Interviewer: The target is a cupredoxin domain-containing protein from Streptomyces, with the sequence: MPDVSMANHAFAPAELPVLAGETVTWTNDEDGEPHTVTSDTGLWDSGVIEAGASFSRMFSAPGMFRYHCGIHPEMTGAILVT

The starting nanobody, numbered sequentially like the target, is: EVQLVESGGGLVQAGGSLRLSCAASGFTVGTNHMGWYRQAPGKQRVVVASIFTNGTTQYPDSVKGRFTISRDNAKNTVYLQMNSLKPEDTAVYYCAKIDFSDGSLDKHWGQGTQVTVSS

Co-folded model of the target and the binder:
Amino acid sequence: MPDVSMANHAFAPAELPVLAGETVTWTNDEDGEPHTVTSDTGLWDSGVIEAGASFSRMFSAPGMFRYHCGIHPEMTGAILVT
Amino acid sequence: EVQLVESGGGLVQAGGSLRLSCAASGFTVGTNHMGWYRQAPGKQRVVVASIFTNGTTQYPDSVKGRFTISRDNAKNTVYLQMNSLKPEDTAVYYCAKIDFSDGSLDKHWGQGTQVTVSS
């Protein structure tokens, strides 16, 4: 399953390849720190993901989808959908 | 000019193996996202293997465990090892250079190589 860990003010991996139709799950593995997964182009926003919580989204269209943490804007990532 | 030339296709019995090659020119395979796609008659061209610049690979469930994508940067060539072939793997196989952009991607295709798996 395609997964992204949120810890140390980073998305790991920062660039995640997935196949079209797969669901990506972000898990906040950073104790005591909230994060968001916010599309750079306004396509989605998880809202606050508290420590230990997760957010999931299916990516159906091929392409690159950049995002960031709305709380920590230097925290950036991308989903590469084929 | 980006060029991709596939080779290695042919007729093989079910259960057999083939190795496809994709010789690239006009760009460096090791610094680009690359893939193999296939198209059966009357169907859409679909991805069957990808290799990303960091070396990560992906496969759809239909071929996972049977197909392996690899690259040889010295030869600027991408390969597809296909094992345990089934008649449903019959298709034209295309090598692709994958260029990602916001909300989309472009693919540069080769001419394709026919793979026919007989029962």
């Amino acid at each position: 399953m395609p997964d992204v860990s949120m810890a140390n003010h980073a998305f790991a991996p920062a660039e995640l390849p997935v196949l079209a139709g797969e669901t990506v799950t972000w898990t906040n593995d950073e104790d005591g720190e909230p994060h968001t997964v916010t599309s750079d182009t306004g396509l989605w926003d998880s809202g606050v993901i508290e420590a230990g919580a997760s957010f999931s989204r299916m990516f159906s269209a091929p392409g690159m989808f950049r995002y960031h943490c709305g709380i920590h804007p230097e925290m950036t990532g991308a989903i590469l959908v084929t | 000019e980006v060029q991709l030339v596939e080779s290695g296709g042919g007729l093989v019995q079910a259960g057999g193996s083939l190795r496809l090659s994709c010789a690239a020119s006009g760009f460096t395979v090791g610094t680009n996202h690359m893939g193999w796609y296939r198209q059966a008659p009357g169907k859409q061209r679909v991805v069957v293997a990808s290799i990303f610049t960091n070396g990560t690979t992906q496969y759809p469930d239909s071929v996972k465990g049977r197909f392996t994508i690899s690259r040889d940067n010295a030869k600027n060539t991408v390969y597809l090892q296909m094992n345990s072939l089934k008649p449903e793997d019959t298709a034209v196989y295309y090598c692709a250079k994958i260029d990602f952009s916001d909300g989309s991607l472009d693919k540069h295709w080769g001419q394709g190589t026919q793979v026919t798996v007989s029962s």

Designer: Every structure and outcome we discuss is computed, and none is measured.

Interviewer: Does F100S impair the nanobody's binding?

Designer: Yes, predicted binding is severely impaired. The binder's Phe100, in CDR3, rests against target Gly63, Met64, Leu80, Val81 and Thr82. With serine, no reliable binding arrangement emerges, probably because a small polar side chain cannot cover this largely hydrophobic patch.

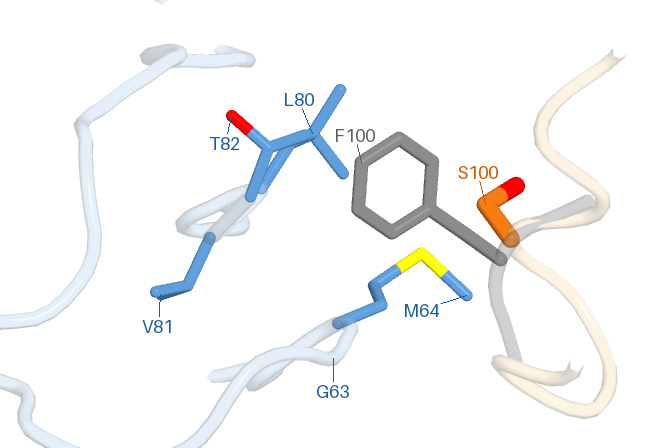
F100S is overlaid on the earlier design's pose, with the old side chain gray, the new one orange and target Gly63, Met64, Leu80, Val81 and Thr82 blue. In every panel, a dashed line is a polar contact in that particular model; the text goes by what most predictions agree on, which may be fewer bonds.

Interviewer: Is the binder improved by F52P, S101G and G103T together?

Designer: It appears not; modelled binding is far worse. In the template, our best design so far, Phe52 contacts target Pro17, Leu80 and Thr82, while binder Ser101 and Gly103 form backbone-to-backbone hydrogen bonds with target Met64. The mutant cannot be placed with confidence, and no single substitution can take the blame.

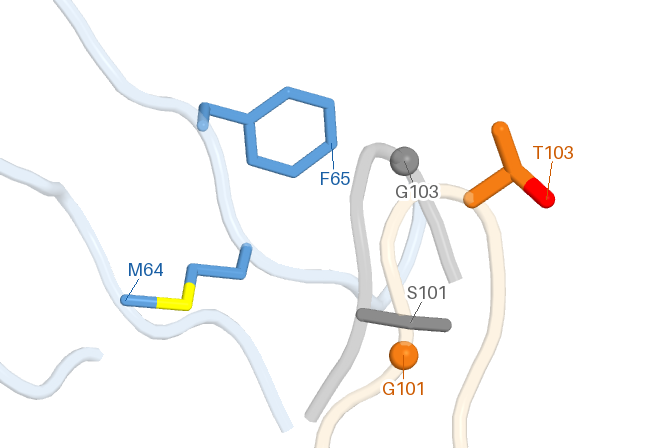
G103T and S101G are shown with target Met64 and Phe65.

Interviewer: What is the impact of S104I on binding strength?

Designer: Predicted strength falls sharply. Binder Ser104 only grazes target Pro62, Gly63 and Met64, and isoleucine makes no lasting contact. So small a change in contacts does not explain so large a drop.

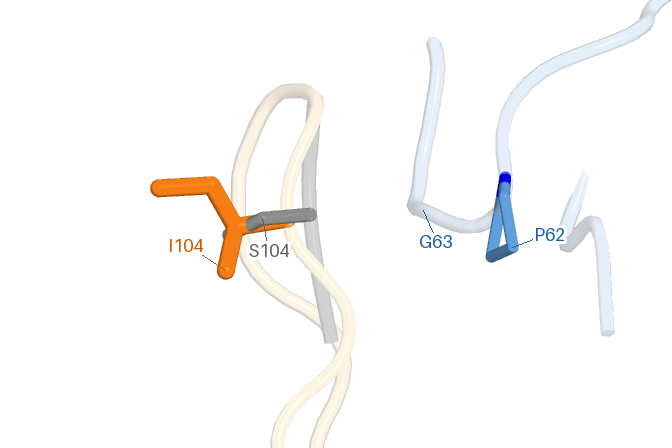
S104I is shown with target Pro62 and Gly63.

Interviewer: Would leaving the F52Q, Q58R and F100V mutant off the panel mean missing a better binder?

Designer: No, expected binding declines steeply. Both of the binder's interface phenylalanines go, along with its Gln58, which lies along target Pro17, Val18 and Leu19 and hydrogen-bonds to that proline's backbone. No dependable complex is predicted. Lost aromatic packing is a plausible cause, though the effects cannot be separated.

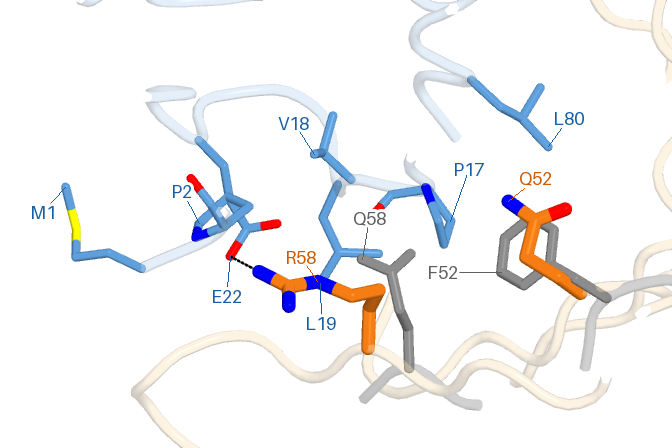
Q58R and F52Q are shown with target residues including Pro17, Val18, Leu19 and Leu80.

Interviewer: Imagine the template with only G103V changed. How would its affinity compare?

Designer: It is predicted to be much lower. Valine keeps the backbone bond to target Met64 and adds contact with target Phe65, so the contacts alone do not explain it. The loop may need a backbone shape or close fit that glycine allows.

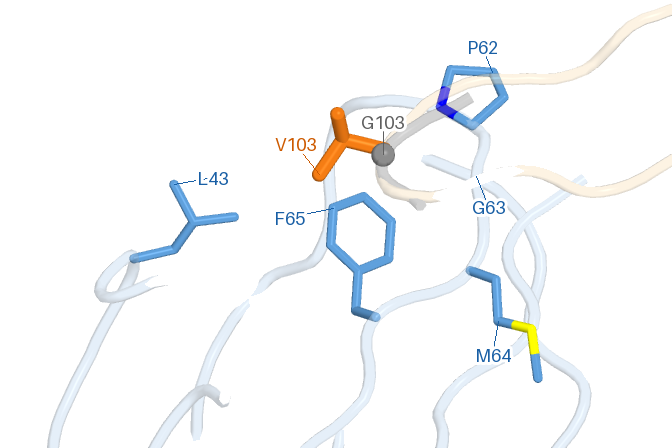
G103V is shown with target Leu43, Pro62, Gly63, Met64 and Phe65.

Interviewer: Which direction does affinity move with Y59R?

Designer: It stays about level in the prediction. Tyrosine and arginine both merely brush target Leu19, and binder Pro60 loses its contact with that leucine at no evident cost. The starting design remains the template.

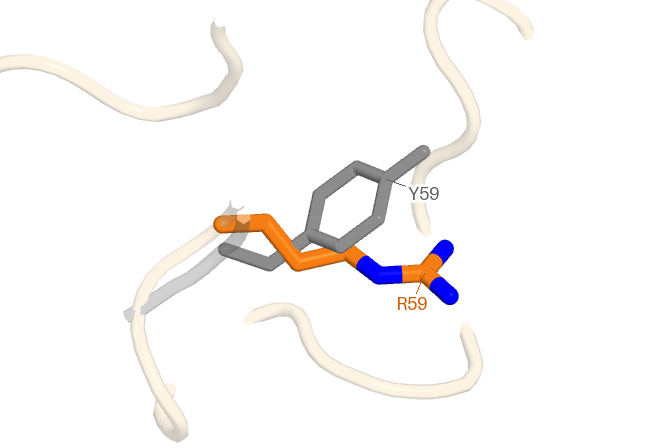
Y59R is shown with no target residue close enough to draw.

Interviewer: Does G103D impair binding?

Designer: Yes, computed binding is impaired. Aspartate retains the backbone bond to target Met64, touches target Thr41 and Phe65, and hydrogen-bonds to that threonine. Binder Ser104 also gains a backbone bond to target Met64. Apparently these additions do not repay the cost of replacing glycine.

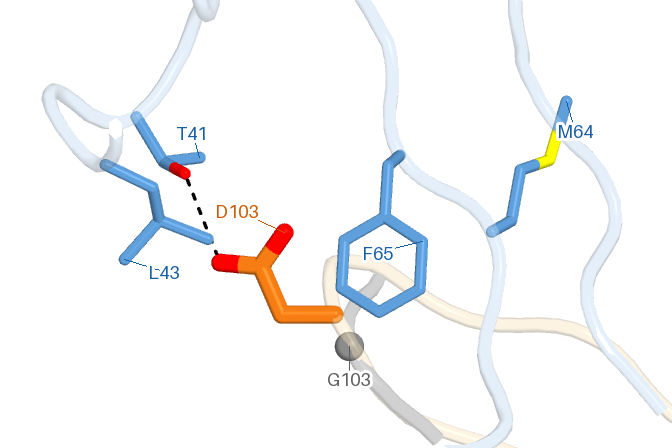
G103D is shown with target Thr41, Leu43, Met64 and Phe65.

Interviewer: Is the binder improved by combining Q58L, F100Y and S104T?

Designer: It appears not; predicted binding worsens. Binder Leu58 keeps glutamine's packing but loses the hydrogen bond to target Pro17. Binder Tyr100 hydrogen-bonds to target Thr82 instead of resting against it, and the binder's Thr104 stays as peripheral as serine. Target Thr82 exchanges contact with binder Phe52 for binder Val47, while binder Thr56 reaches target Pro17. This mutant alone cannot tell us which substitution hurts.

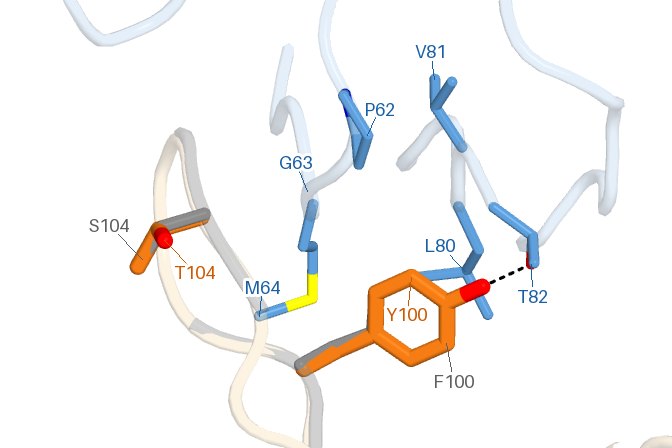
F100Y and S104T are shown with target Pro62, Gly63, Met64, Leu80, Val81 and Thr82.

Interviewer: What does S101Y do to binding strength?

Designer: Predicted strength increases, and this mutant becomes the template. Tyrosine makes the same backbone bond to target Met64 as serine, so no new contact explains the gain. It may favor an extended backbone suited to pairing with that target strand.

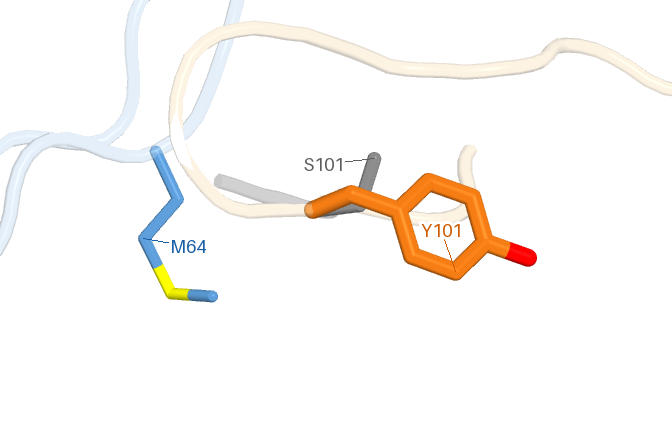
S101Y is shown with target Met64.

Interviewer: Would I miss a better binder by leaving out G103Y?

Designer: No, modelled binding declines. Tyrosine preserves glycine's bond to target Met64, leans against target Thr41, Leu43 and Phe65, and hydrogen-bonds to the threonine. Again, extra contact seems not to make up for what glycine offers.

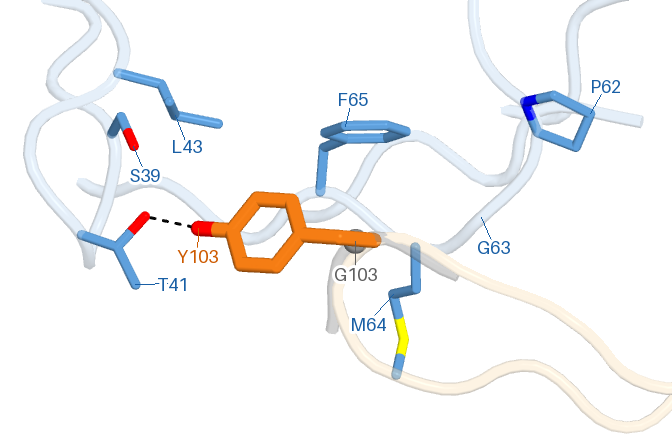
G103Y is shown with target residues including Thr41, Leu43, Met64 and Phe65.

Interviewer: Picture the template with T28S, Q58L and Y101I. How would its affinity compare?

Designer: It is predicted to be higher, so all three enter the template. Binder position 28, in CDR1, has no persistent target contact either way. Binder Leu58 gives up glutamine's hydrogen bonds, here to target Pro17 and Thr82, but still covers target Pro17, Val18 and Leu19, a nonpolar stretch that should suit it. Binder Ile101 keeps the backbone bond to target Met64. The binder's Ser104 now bonds to that backbone too, and its Ser50 hydrogen-bonds to target Thr82. The credit belongs to the combination.

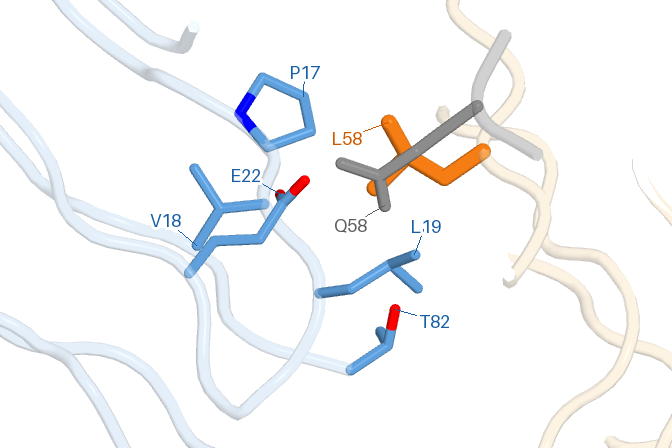
Q58L is shown with target Pro17, Val18, Leu19, Glu22 and Thr82.

Interviewer: Which way does affinity move with F100Y alone?

Designer: Downward, by the prediction. The ring still meets target Gly63, Met64, Leu80 and Val81, but packing against target Thr82 gives way to hydrogen bonds with the backbone of target Val81 and Thr82. Those may not offset the cost of accommodating a hydroxyl and stripping away its water.

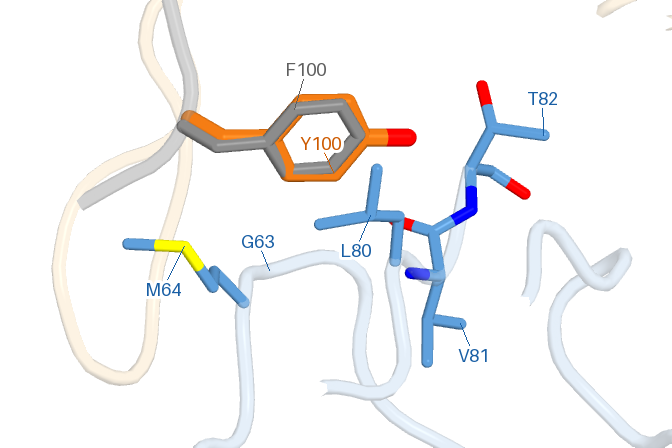
F100Y is shown with target Gly63, Met64, Leu80, Val81 and Thr82.

Interviewer: Do D102G, G103E and S104T together impair binding?

Designer: Yes, expected binding is weaker. Binder Asp102's salt bridge to target Arg66 disappears, and the glycine only skims target Met64. Binder Glu103 reaches target Thr41 and Phe65, hydrogen-bonding to the former, but binder positions 101, 103 and 104 all lose their backbone bonds to target Met64. Binder Phe100 and Leu105 also lose contact with target Thr82 and Gly63, respectively. Together, the substitutions seem to unseat CDR3.

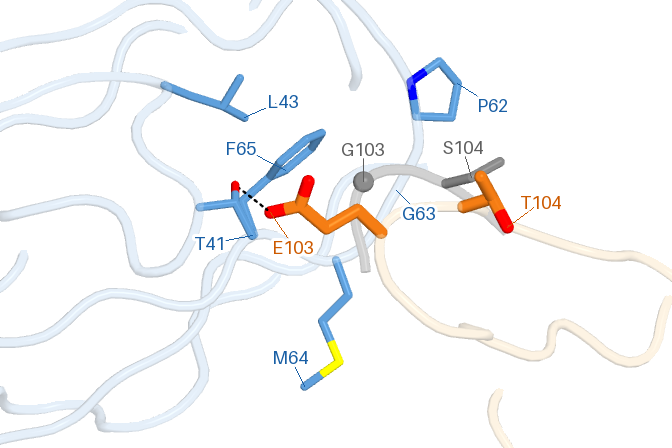
G103E and S104T are shown with target residues including Thr41, Gly63, Met64 and Phe65.

Interviewer: Is the binder improved by G103F?

Designer: It appears not; computed binding is much worse. Phenylalanine keeps the bond to target Met64 and adds contact with target Thr41, Leu43 and Phe65. However, binder Ser50 loses its bond to target Thr82, and binder Ser104 its bond to target Met64. Making room for the ring may shift the binder.

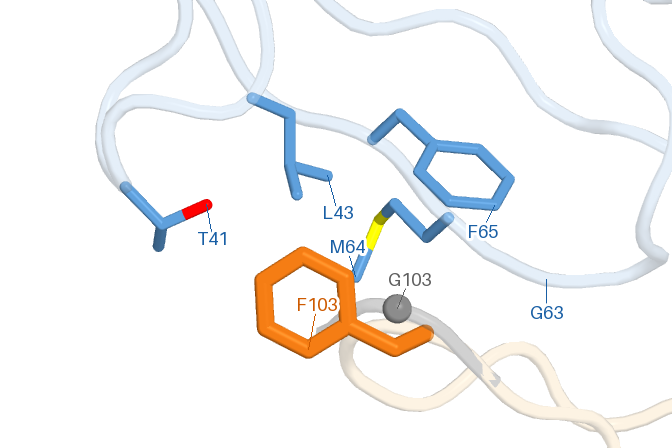
G103F is shown with target Thr41, Leu43, Gly63, Met64 and Phe65.

Interviewer: How does F52L affect binding strength?

Designer: Predicted strength drops greatly. Binder Phe52, in CDR2, spans target Pro17, Leu80 and Thr82, whereas leucine reaches only the proline. Binder Ser104 also loses its bond to target Met64. Hydrophobicity alone seems insufficient without the ring's breadth.

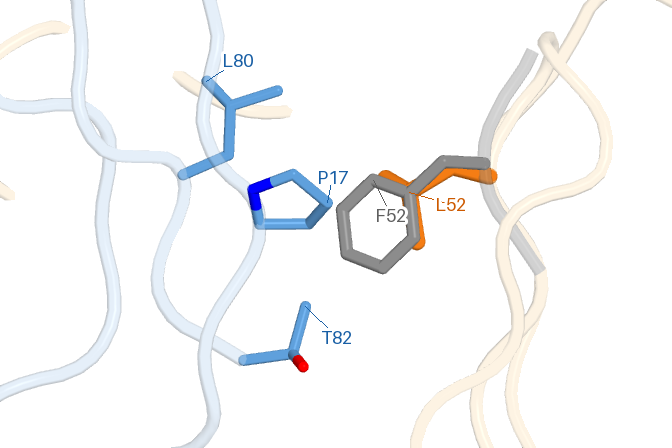
F52L is shown with target Pro17, Leu80 and Thr82.

Interviewer: If I skip F100W, do I miss a better binder?

Designer: No, modelled binding is far weaker. Tryptophan touches the same target residues as phenylalanine, so the contacts offer no explanation. With serine and tyrosine also faring worse, I infer that this patch prefers phenylalanine's size and wholly nonpolar ring.

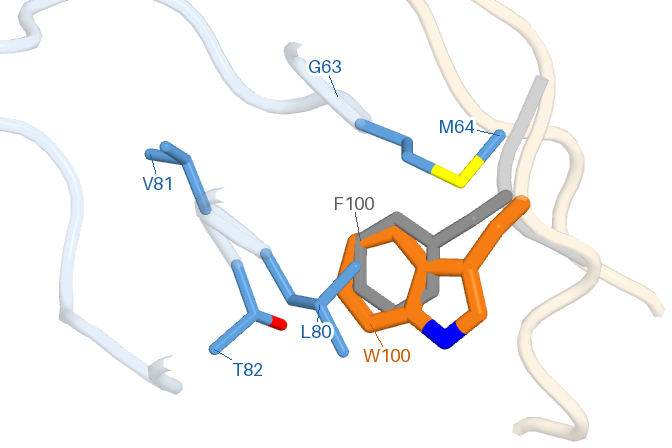
F100W is shown with target Gly63, Met64, Leu80, Val81 and Thr82.

Interviewer: Suppose a mutant differs from the template only by S50G. How does its affinity compare?

Designer: It is predicted to be lower. Binder Ser50 hydrogen-bonds to target Thr82, while glycine holds no stable contact. Binder Phe52 also loses touch with target Leu80, suggesting that the serine helps position the nearby ring.

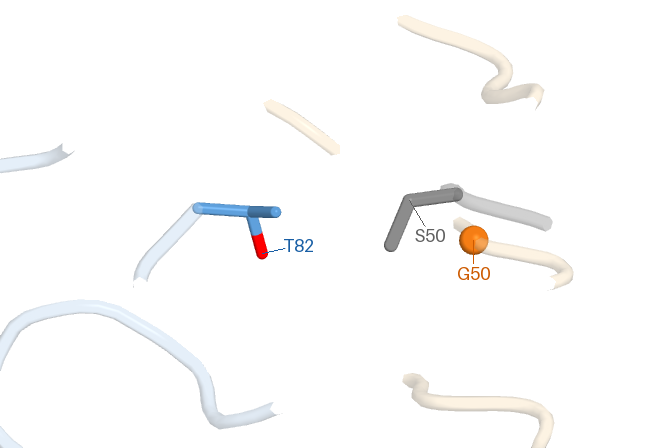
S50G is shown with target Thr82.

Interviewer: Which direction does affinity move with D102E?

Designer: Upward in the prediction, and the substitution is kept. Glutamate preserves aspartate's salt bridge to target Arg66, adds a hydrogen bond to that residue's backbone, and nestles against target Thr41 and Arg66. Its extra methylene probably gives the same charge a better reach.

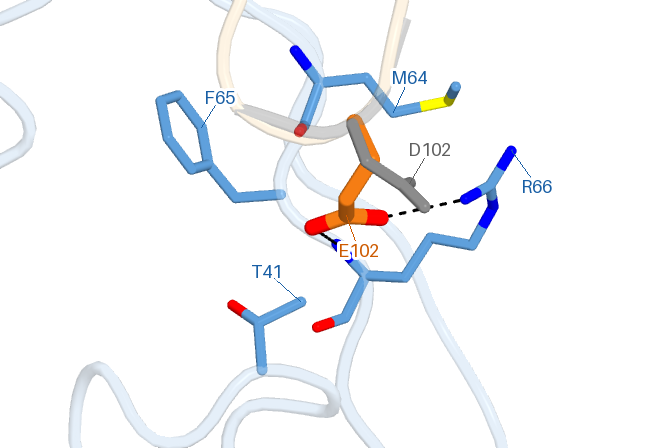
D102E is shown with target Thr41, Met64, Phe65 and Arg66.

Interviewer: Which design is best overall?

Designer: The one carrying T28S, Q58L, S101I and D102E relative to the start. It is predicted to bind far better than the starting design, with a confidently modelled interface. Its sequence is: EVQLVESGGGLVQAGGSLRLSCAASGFSVGTNHMGWYRQAPGKQRVVVASIFTNGTTLYPDSVKGRFTISRDNAKNTVYLQMNSLKPEDTAVYYCAKIDFIEGSLDKHWGQGTQVTVSS

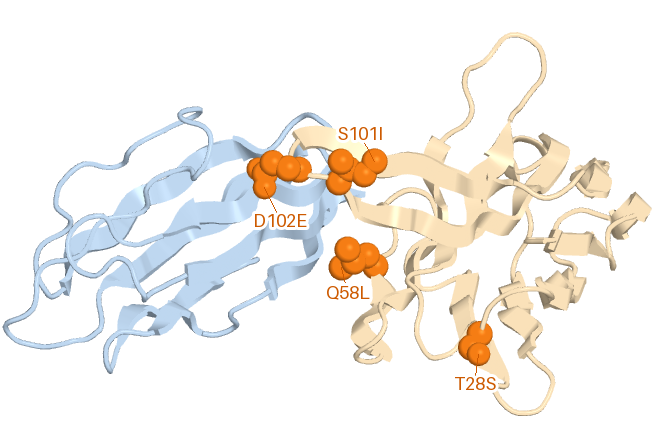
The whole final complex is shown with the target pale blue, the binder pale orange and the side chains that differ from the start as orange spheres.

Interviewer: What does this target want from a binder?

Designer: The predictions favor phenylalanine at binder positions 52 and 100, covering the target surface around Pro17, Met64, Leu80 and Thr82. They favor a CDR3 backbone paired with target Met64 through binder Ile101, Gly103 and Ser104, with glutamate at binder position 102 reaching target Arg66. Tyrosine also outperforms serine at binder position 101. Around this core, binder Ser50 supplies a hydroxyl to target Thr82, and binder Leu105 lies against target Pro62 and Gly63. Binder Leu58 fits the target's stretch from Pro17 to Leu19, though its own contribution is not isolated.

The predictions argue against trading either phenylalanine for something smaller, enlarging binder Phe100, removing the side chain of binder Ser50 or putting isoleucine at binder position 104. Most consistently, they favor leaving binder Gly103 alone: every replacement tried lowers predicted binding, even when it adds contacts.